The target was the cytochrome b6-f complex iron-sulfur subunit from Erysipelotrichales.

Target sequence: MIKNRILATKELKLNCNQGKVIRYQGRLVAIYKDSQKRYFYFSPYCPHLKCVIEFNEKDQTWNCPCHGSIFDCYGHLVSGPSTKPLKRY

Starting nanobody, numbered sequentially rather than by an antibody scheme: ELQLVESGGGLVQAGGSLTVSCAASGFTFSDYAMGWSRQAPGKERELVAGIFPGGGTFYADTVKGRFTISRDNAKNTLYLQMNSLKPEDTAMYYCARLIPDASDSFVADYWGQGTQVTVSG

The two are predicted to dock like this:
């Protein structure tokens, strides 16, 4: 375990209504923290052609930078070319 | 009051199998990533397995292929099936509730008292 400290808001890299892609043990994980402080975990690979998604805080969406697929903050498909939602972990 | 209570530890011969369990209460279990850490005497605590709310799993290389983490969200229970046990697996095993930290890791924000697993032979 790399860290044994309690996370605090000033030290935390993920605030409410934020999403982030992290690398953990050689694998990427997309994480969204909602306004109720609940964590949601997704595969960050766009189902279309597996580009790594990015979170847009203003729109509260996951966006694929390669071909423009958009998913809502809970991973549901908003617009293609993907035909599937983000895979939930 | 948040509680994580481990059980199922014991003495087992090398090559054997054992399942440890963790009963969780005081929080919405199905919302959290959960994990198993272990600590052998003189060693640092090691996160050996984790499971996301939706069932996706991850393992430390030292246990991959031998250990299986699972969860039953209806019963608020976390499990670790340990197969092909080795003397090196001897440790106190802790149930952990995991949250993301910083940019690239998970930390336990709560853990239980642990259950001892001893592998002889």

All structures and effects on binding were computed predictions, not measurements.

The first step applied F58Y+I99R to the starting nanobody. F58 in CDR2 had rested against target Y24, and I99 in CDR3 against target Y39. As a result of the pair, predicted affinity was lost, and the start remained the working design. The variant could not be placed reliably on the target. Either the added hydroxyl or the new charge may have disturbed packing against a tyrosine.

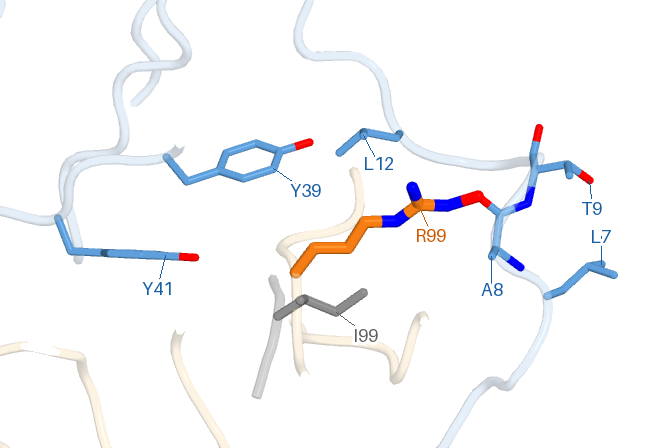
Binder I99R near target L7, L12, Y39 and Y41, with the old side chain gray, the new one orange and target residues blue. Throughout, dashed lines are the polar contacts of just the one model drawn; only those that persist from model to model count as bonds in the text.

F106L replaced a CDR3 ring that lay against target Y24 and Y41. The computed verdict was a loss, and F106 was retained. No dependable binding mode emerged. Leucine is hydrophobic but smaller and not flat, so it may have been unable to span the two tyrosines.

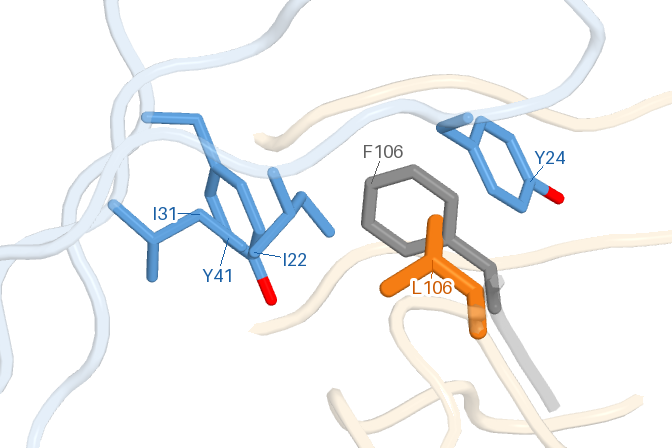
Binder F106L with target I22, Y24, I31 and Y41.

A33L+A102D altered a CDR1 alanine that touched target Y41 and a CDR3 alanine that only grazed target K13. The predicted effect was strongly favorable for binding, and the variant became the working design. L33 still met Y41, D102 settled against K13, and binder Y110 gained contact with target N4. Leucine may have filled more space beside the ring, and aspartate may have suited the lysine's positive charge, but neither was tested alone.

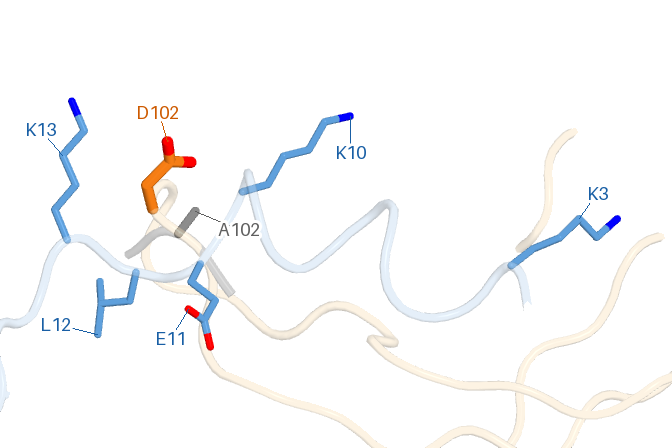
Binder A102D with target K3, K10, E11, L12 and K13.

F52L+F58I exchanged two CDR2 rings for aliphatic side chains. F52 had nestled among target V29, Y41 and Y89, while F58 lay on target Y24. For this variant, predicted affinity fell far below that of the working design, and both rings were kept. Its placement was uncertain. Lost aromatic packing was a plausible cause, although the share of each position was unknown.

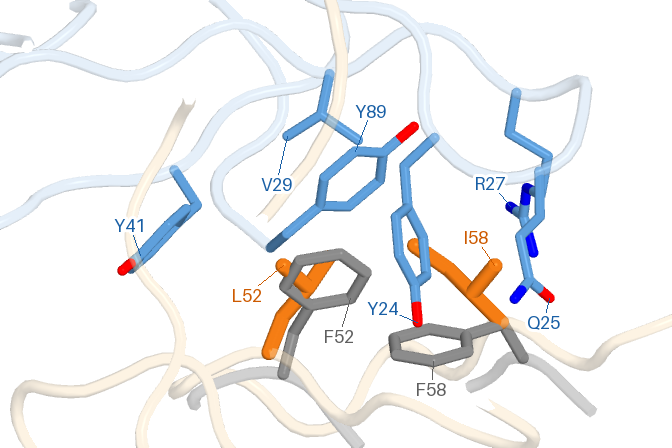
Binder F52L+F58I with target Y24, Q25, R27, V29, Y41 and Y89.

P100G replaced a CDR3 proline that contacted target L12, I31, Y39 and Y41 and shared a main-chain hydrogen bond with L12. With this replacement, binding was expected to weaken greatly, and proline stayed. The complex could not be modelled with confidence. Glycine probably both emptied a hydrophobic site and loosened a loop that proline had held in shape.

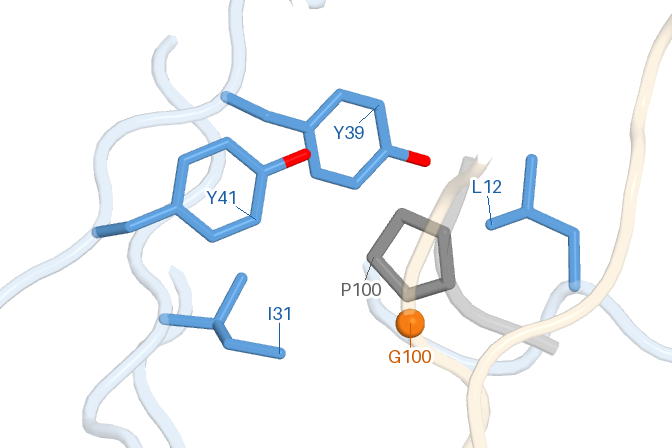
Binder P100G with target L12, I31, Y39 and Y41.

Y110T shortened a CDR3 residue that lay against target I2, N4 and R5. Predicted affinity was neither appreciably gained nor lost, so the working design was unchanged. T110 made no consistent target contact, and binder P100 lost its packing against target Y41. The tyrosine's contacts near the target's N terminus therefore seemed to contribute little.

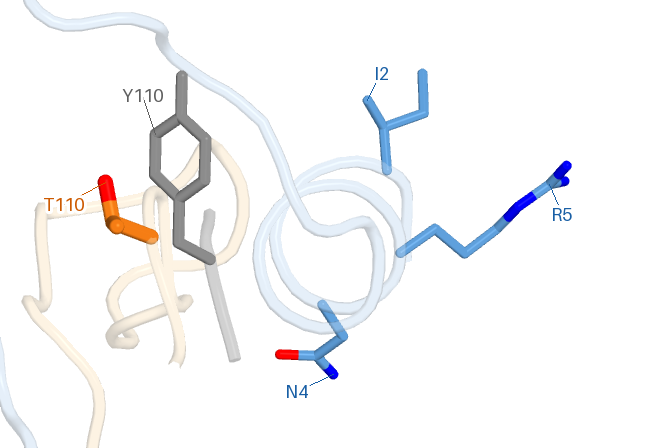
Binder Y110T with target I2, N4 and R5.

V107L lengthened a CDR3 residue that had no stable target contact in the working design. The computed verdict was roughly neutral, and valine was kept. L107 only brushed target E11, suggesting that the extra carbon found little hydrophobic surface to cover.

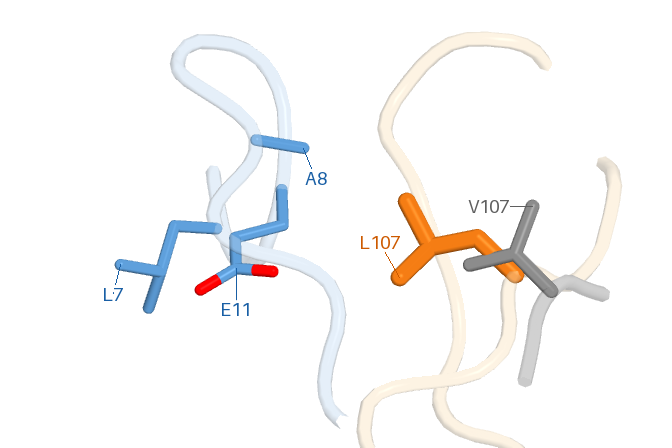
Binder V107L with target L7, A8 and E11.

G56V added a side chain in CDR2 where glycine had scarcely reached target Y89. The modelled effect was favorable for binding, and the replacement entered the working design. V56 now packed against Y89, although binder Y110 lost contact with target N4. A small branched hydrophobe probably covered a part of the tyrosine ring that glycine had left exposed.

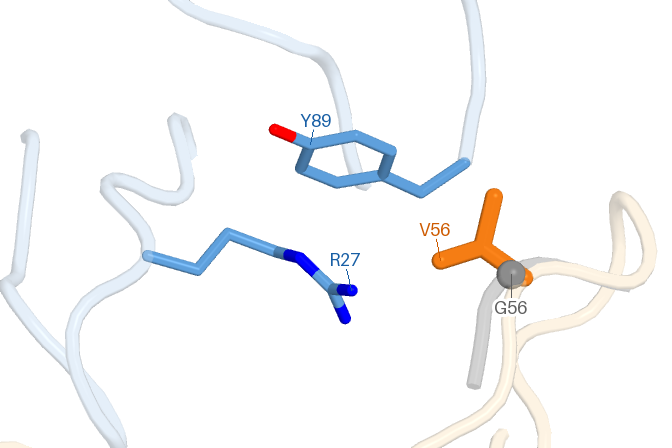
Binder G56V with target R27 and Y89.

Y59L+D109V changed two residues at the margins of the interface: Y59 in CDR2 lightly touched target Q25, and D109 in CDR3 skimmed target R5. Predicted affinity rose relative to the working design, and both replacements were carried forward. L59 made a backbone hydrogen bond to Q25, V109 grazed target N4 and L7, and the main-chain bond between binder P100 and target L12, seen in an earlier model, reappeared. Since both bonds involved backbone, the benefit may have come from better seating of the loops. This step did not separate the two replacements.

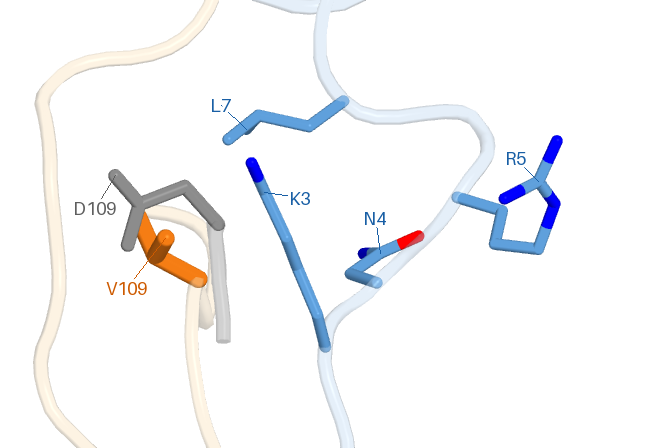
Binder D109V with target K3, N4, R5 and L7.

F52I put a β-branched side chain in place of the CDR2 ring lying among target V29, Y41 and Y89. When it was applied, binding was predicted to weaken sharply, and it was set aside. No reliable arrangement of the complex was found. This single replacement suggested that hydrophobicity alone was insufficient here, and that the ring's size or flatness mattered.

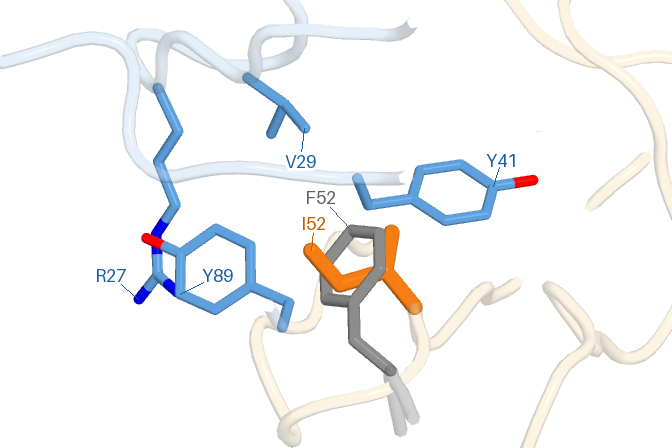
Binder F52I with target R27, V29, Y41 and Y89.

F52H offered the same target residues, V29, Y41 and Y89, an imidazole in place of the phenyl ring. As a result, much of the predicted affinity was lost, and F52 again stayed. The variant's position on the target was unresolved. Histidine is flat and aromatic, but it was probably too small or too polar for this patch.

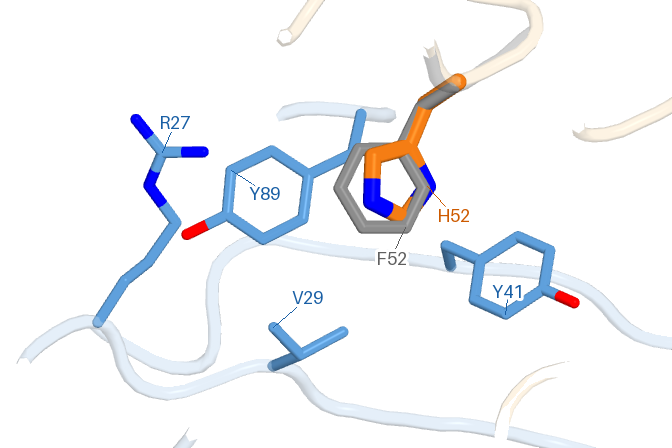
Binder F52H, laid onto the earlier design's pose, with target R27, V29, Y41 and Y89.

F52Y+S105R added a hydroxyl to that ring and enlarged a CDR3 serine that sat against target Y24. The computed verdict was a large loss, and neither replacement was adopted. Y52 still met target V29, Y41 and Y89, R105 still met Y24, and binder D102 gained contact with target L12. However, binder L59 lost its hydrogen bond to target Q25, and binder D104 its packing against target I22. The hydroxyl, the bulky arginine or both may have displaced neighboring residues while keeping their own contacts.

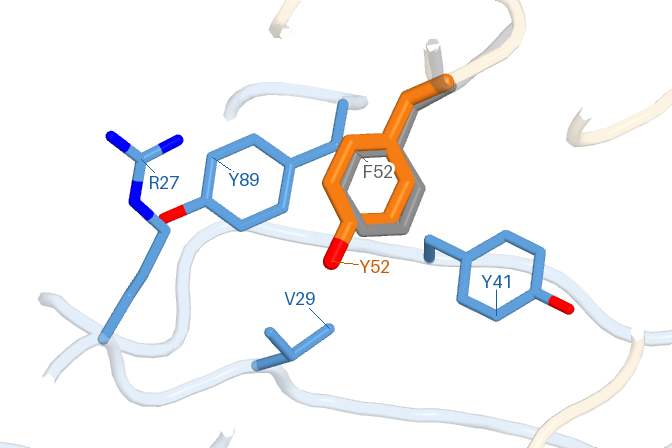
Binder F52Y with target R27, V29, Y41 and Y89.

G54P+D104P placed prolines in two loops. G54 in CDR2 had shared a main-chain hydrogen bond with target Y89, and D104 in CDR3 had leaned on target I22. The predicted effect was strongly unfavorable for binding, and the working design stood. The modelled complex was too uncertain to assign contacts. Proline lacks an amide hydrogen and restricts backbone angles, so either loop may have been forced out of its binding shape.

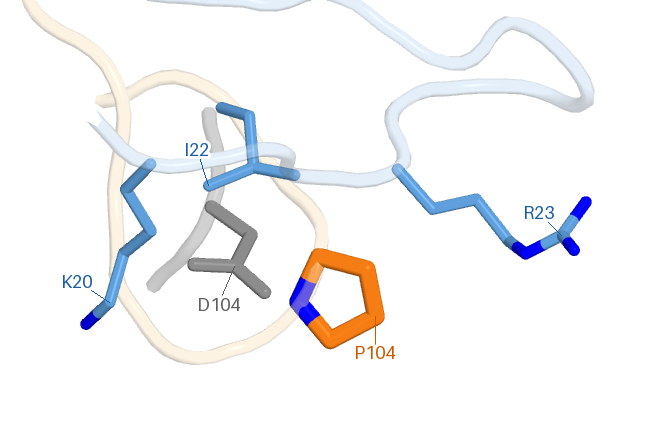
Binder D104P with target K20, I22 and R23.

S105I+A108V added hydrophobic bulk to CDR3, where S105 contacted target Y24 and A108 just reached target L7. For this variant, predicted affinity fell steeply, and the pair was dropped. The nanobody shifted on the target, with I105 against target K10 and L12 and V108 brushing target I6. Binder L33 and P100 picked up target Y24, and binder F58 picked up target Q25. The hydrogen bonds from binder L59 and P100 disappeared, as did the contact of binder I99 with target E11. The larger side chains may not have fitted the original arrangement, and the new contacts apparently did not compensate.

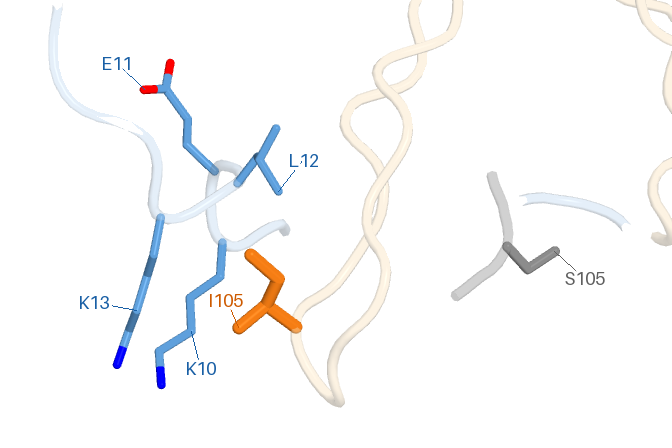
Binder S105I, with the old binder laid onto the new pose, beside target K10, E11, L12 and K13.

D104G+V109D removed the CDR3 side chain lying on target I22 and restored the starting aspartate where valine grazed target N4 and L7. With both applied, binding was expected to weaken, and the working design was retained. G104 made only glancing contact with target I22, R23 and Y24, as did D109 with target R5 and I6, and binder L59 lost its bond to target Q25. Reduced packing, a more flexible loop or the returning charge could each have contributed.

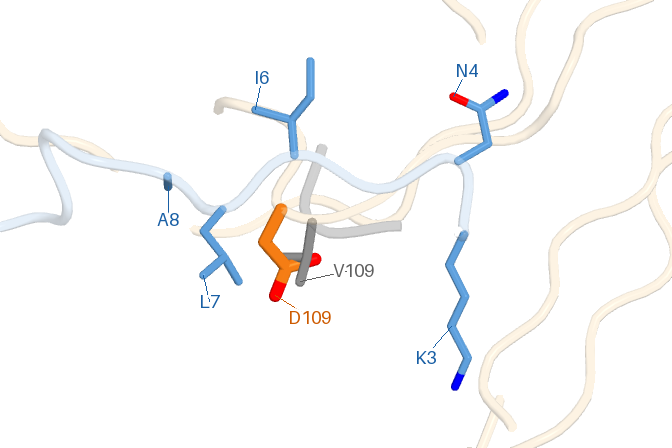
Binder V109D with target K3, N4, I6, L7 and A8.

P100I+V109E replaced the CDR3 proline that was hydrogen-bonded to target L12 and surrounded by L12, I31, Y39 and Y41, together with the valine near target N4 and L7. As a result, a large amount of predicted affinity was lost, and the pair was not kept. I100 packed only against target I22 and I31, while E109 skimmed target I6, L7 and A8. The bond to L12 was gone, along with those from binder L59 to target Q25 and binder D102 to target K10, and binder I99 no longer lay on target E11. As with P100G, a loss of proline's shape and rigidity was a plausible reason, though the glutamate may also have mattered.

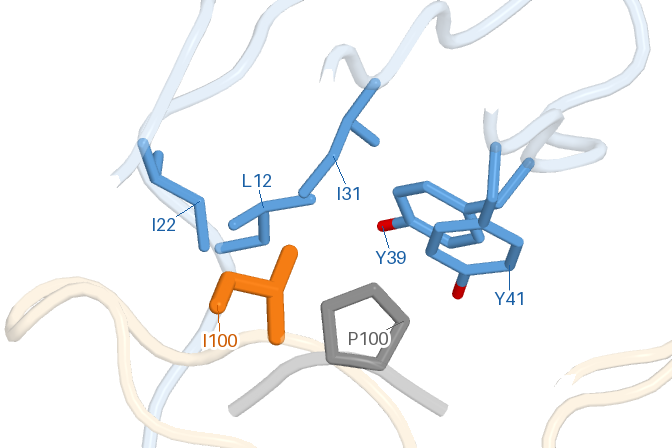
Binder P100I with target L12, I22, I31, Y39 and Y41.

The best design of the series carried A33L+G56V+Y59L+A102D+D109V. It ranked far above the start in predicted binding, and its interface was modelled with confidence.

Final sequence: ELQLVESGGGLVQAGGSLTVSCAASGFTFSDYLMGWSRQAPGKERELVAGIFPGGVTFLADTVKGRFTISRDNAKNTLYLQMNSLKPEDTAMYYCARLIPDDSDSFVAVYWGQGTQVTVSG

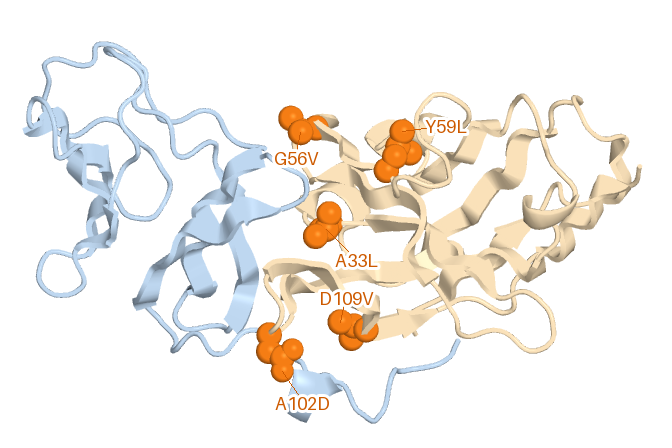
The whole final complex, with the target pale blue, the binder pale orange and side chains that differ from the start as orange spheres.

Overall, the predictions favored a binder that covered the target's tyrosine-rich surface with closely fitting nonpolar side chains. The clearest preferences were phenylalanine at binder position 52, against target V29, Y41 and Y89, and proline at 100, against target L12, I31, Y39 and Y41. Phenylalanine was also preferred to leucine at 106, beside target Y24, and valine to glycine at 56, beside target Y89. Binder L33 with D102, and L59 with V109, were favored as pairs, with L33 on target Y41 and the acidic D102 finally lying against target K10. Backbone hydrogen bonds from binder G54, T57, L59, P100 and D102 reached target Y89, R27, Q25, L12 and K10, respectively.

The predictions argued against isoleucine or histidine at binder position 52 and glycine at 100. On the weaker evidence of paired replacements, they also disfavored leucine or tyrosine at 52, isoleucine at 100, changes to F58 or I99, proline at 54 or 104, glycine at 104, bulk at 105 and an acid at 109. The replacements tried at 107 and 110 made little predicted difference.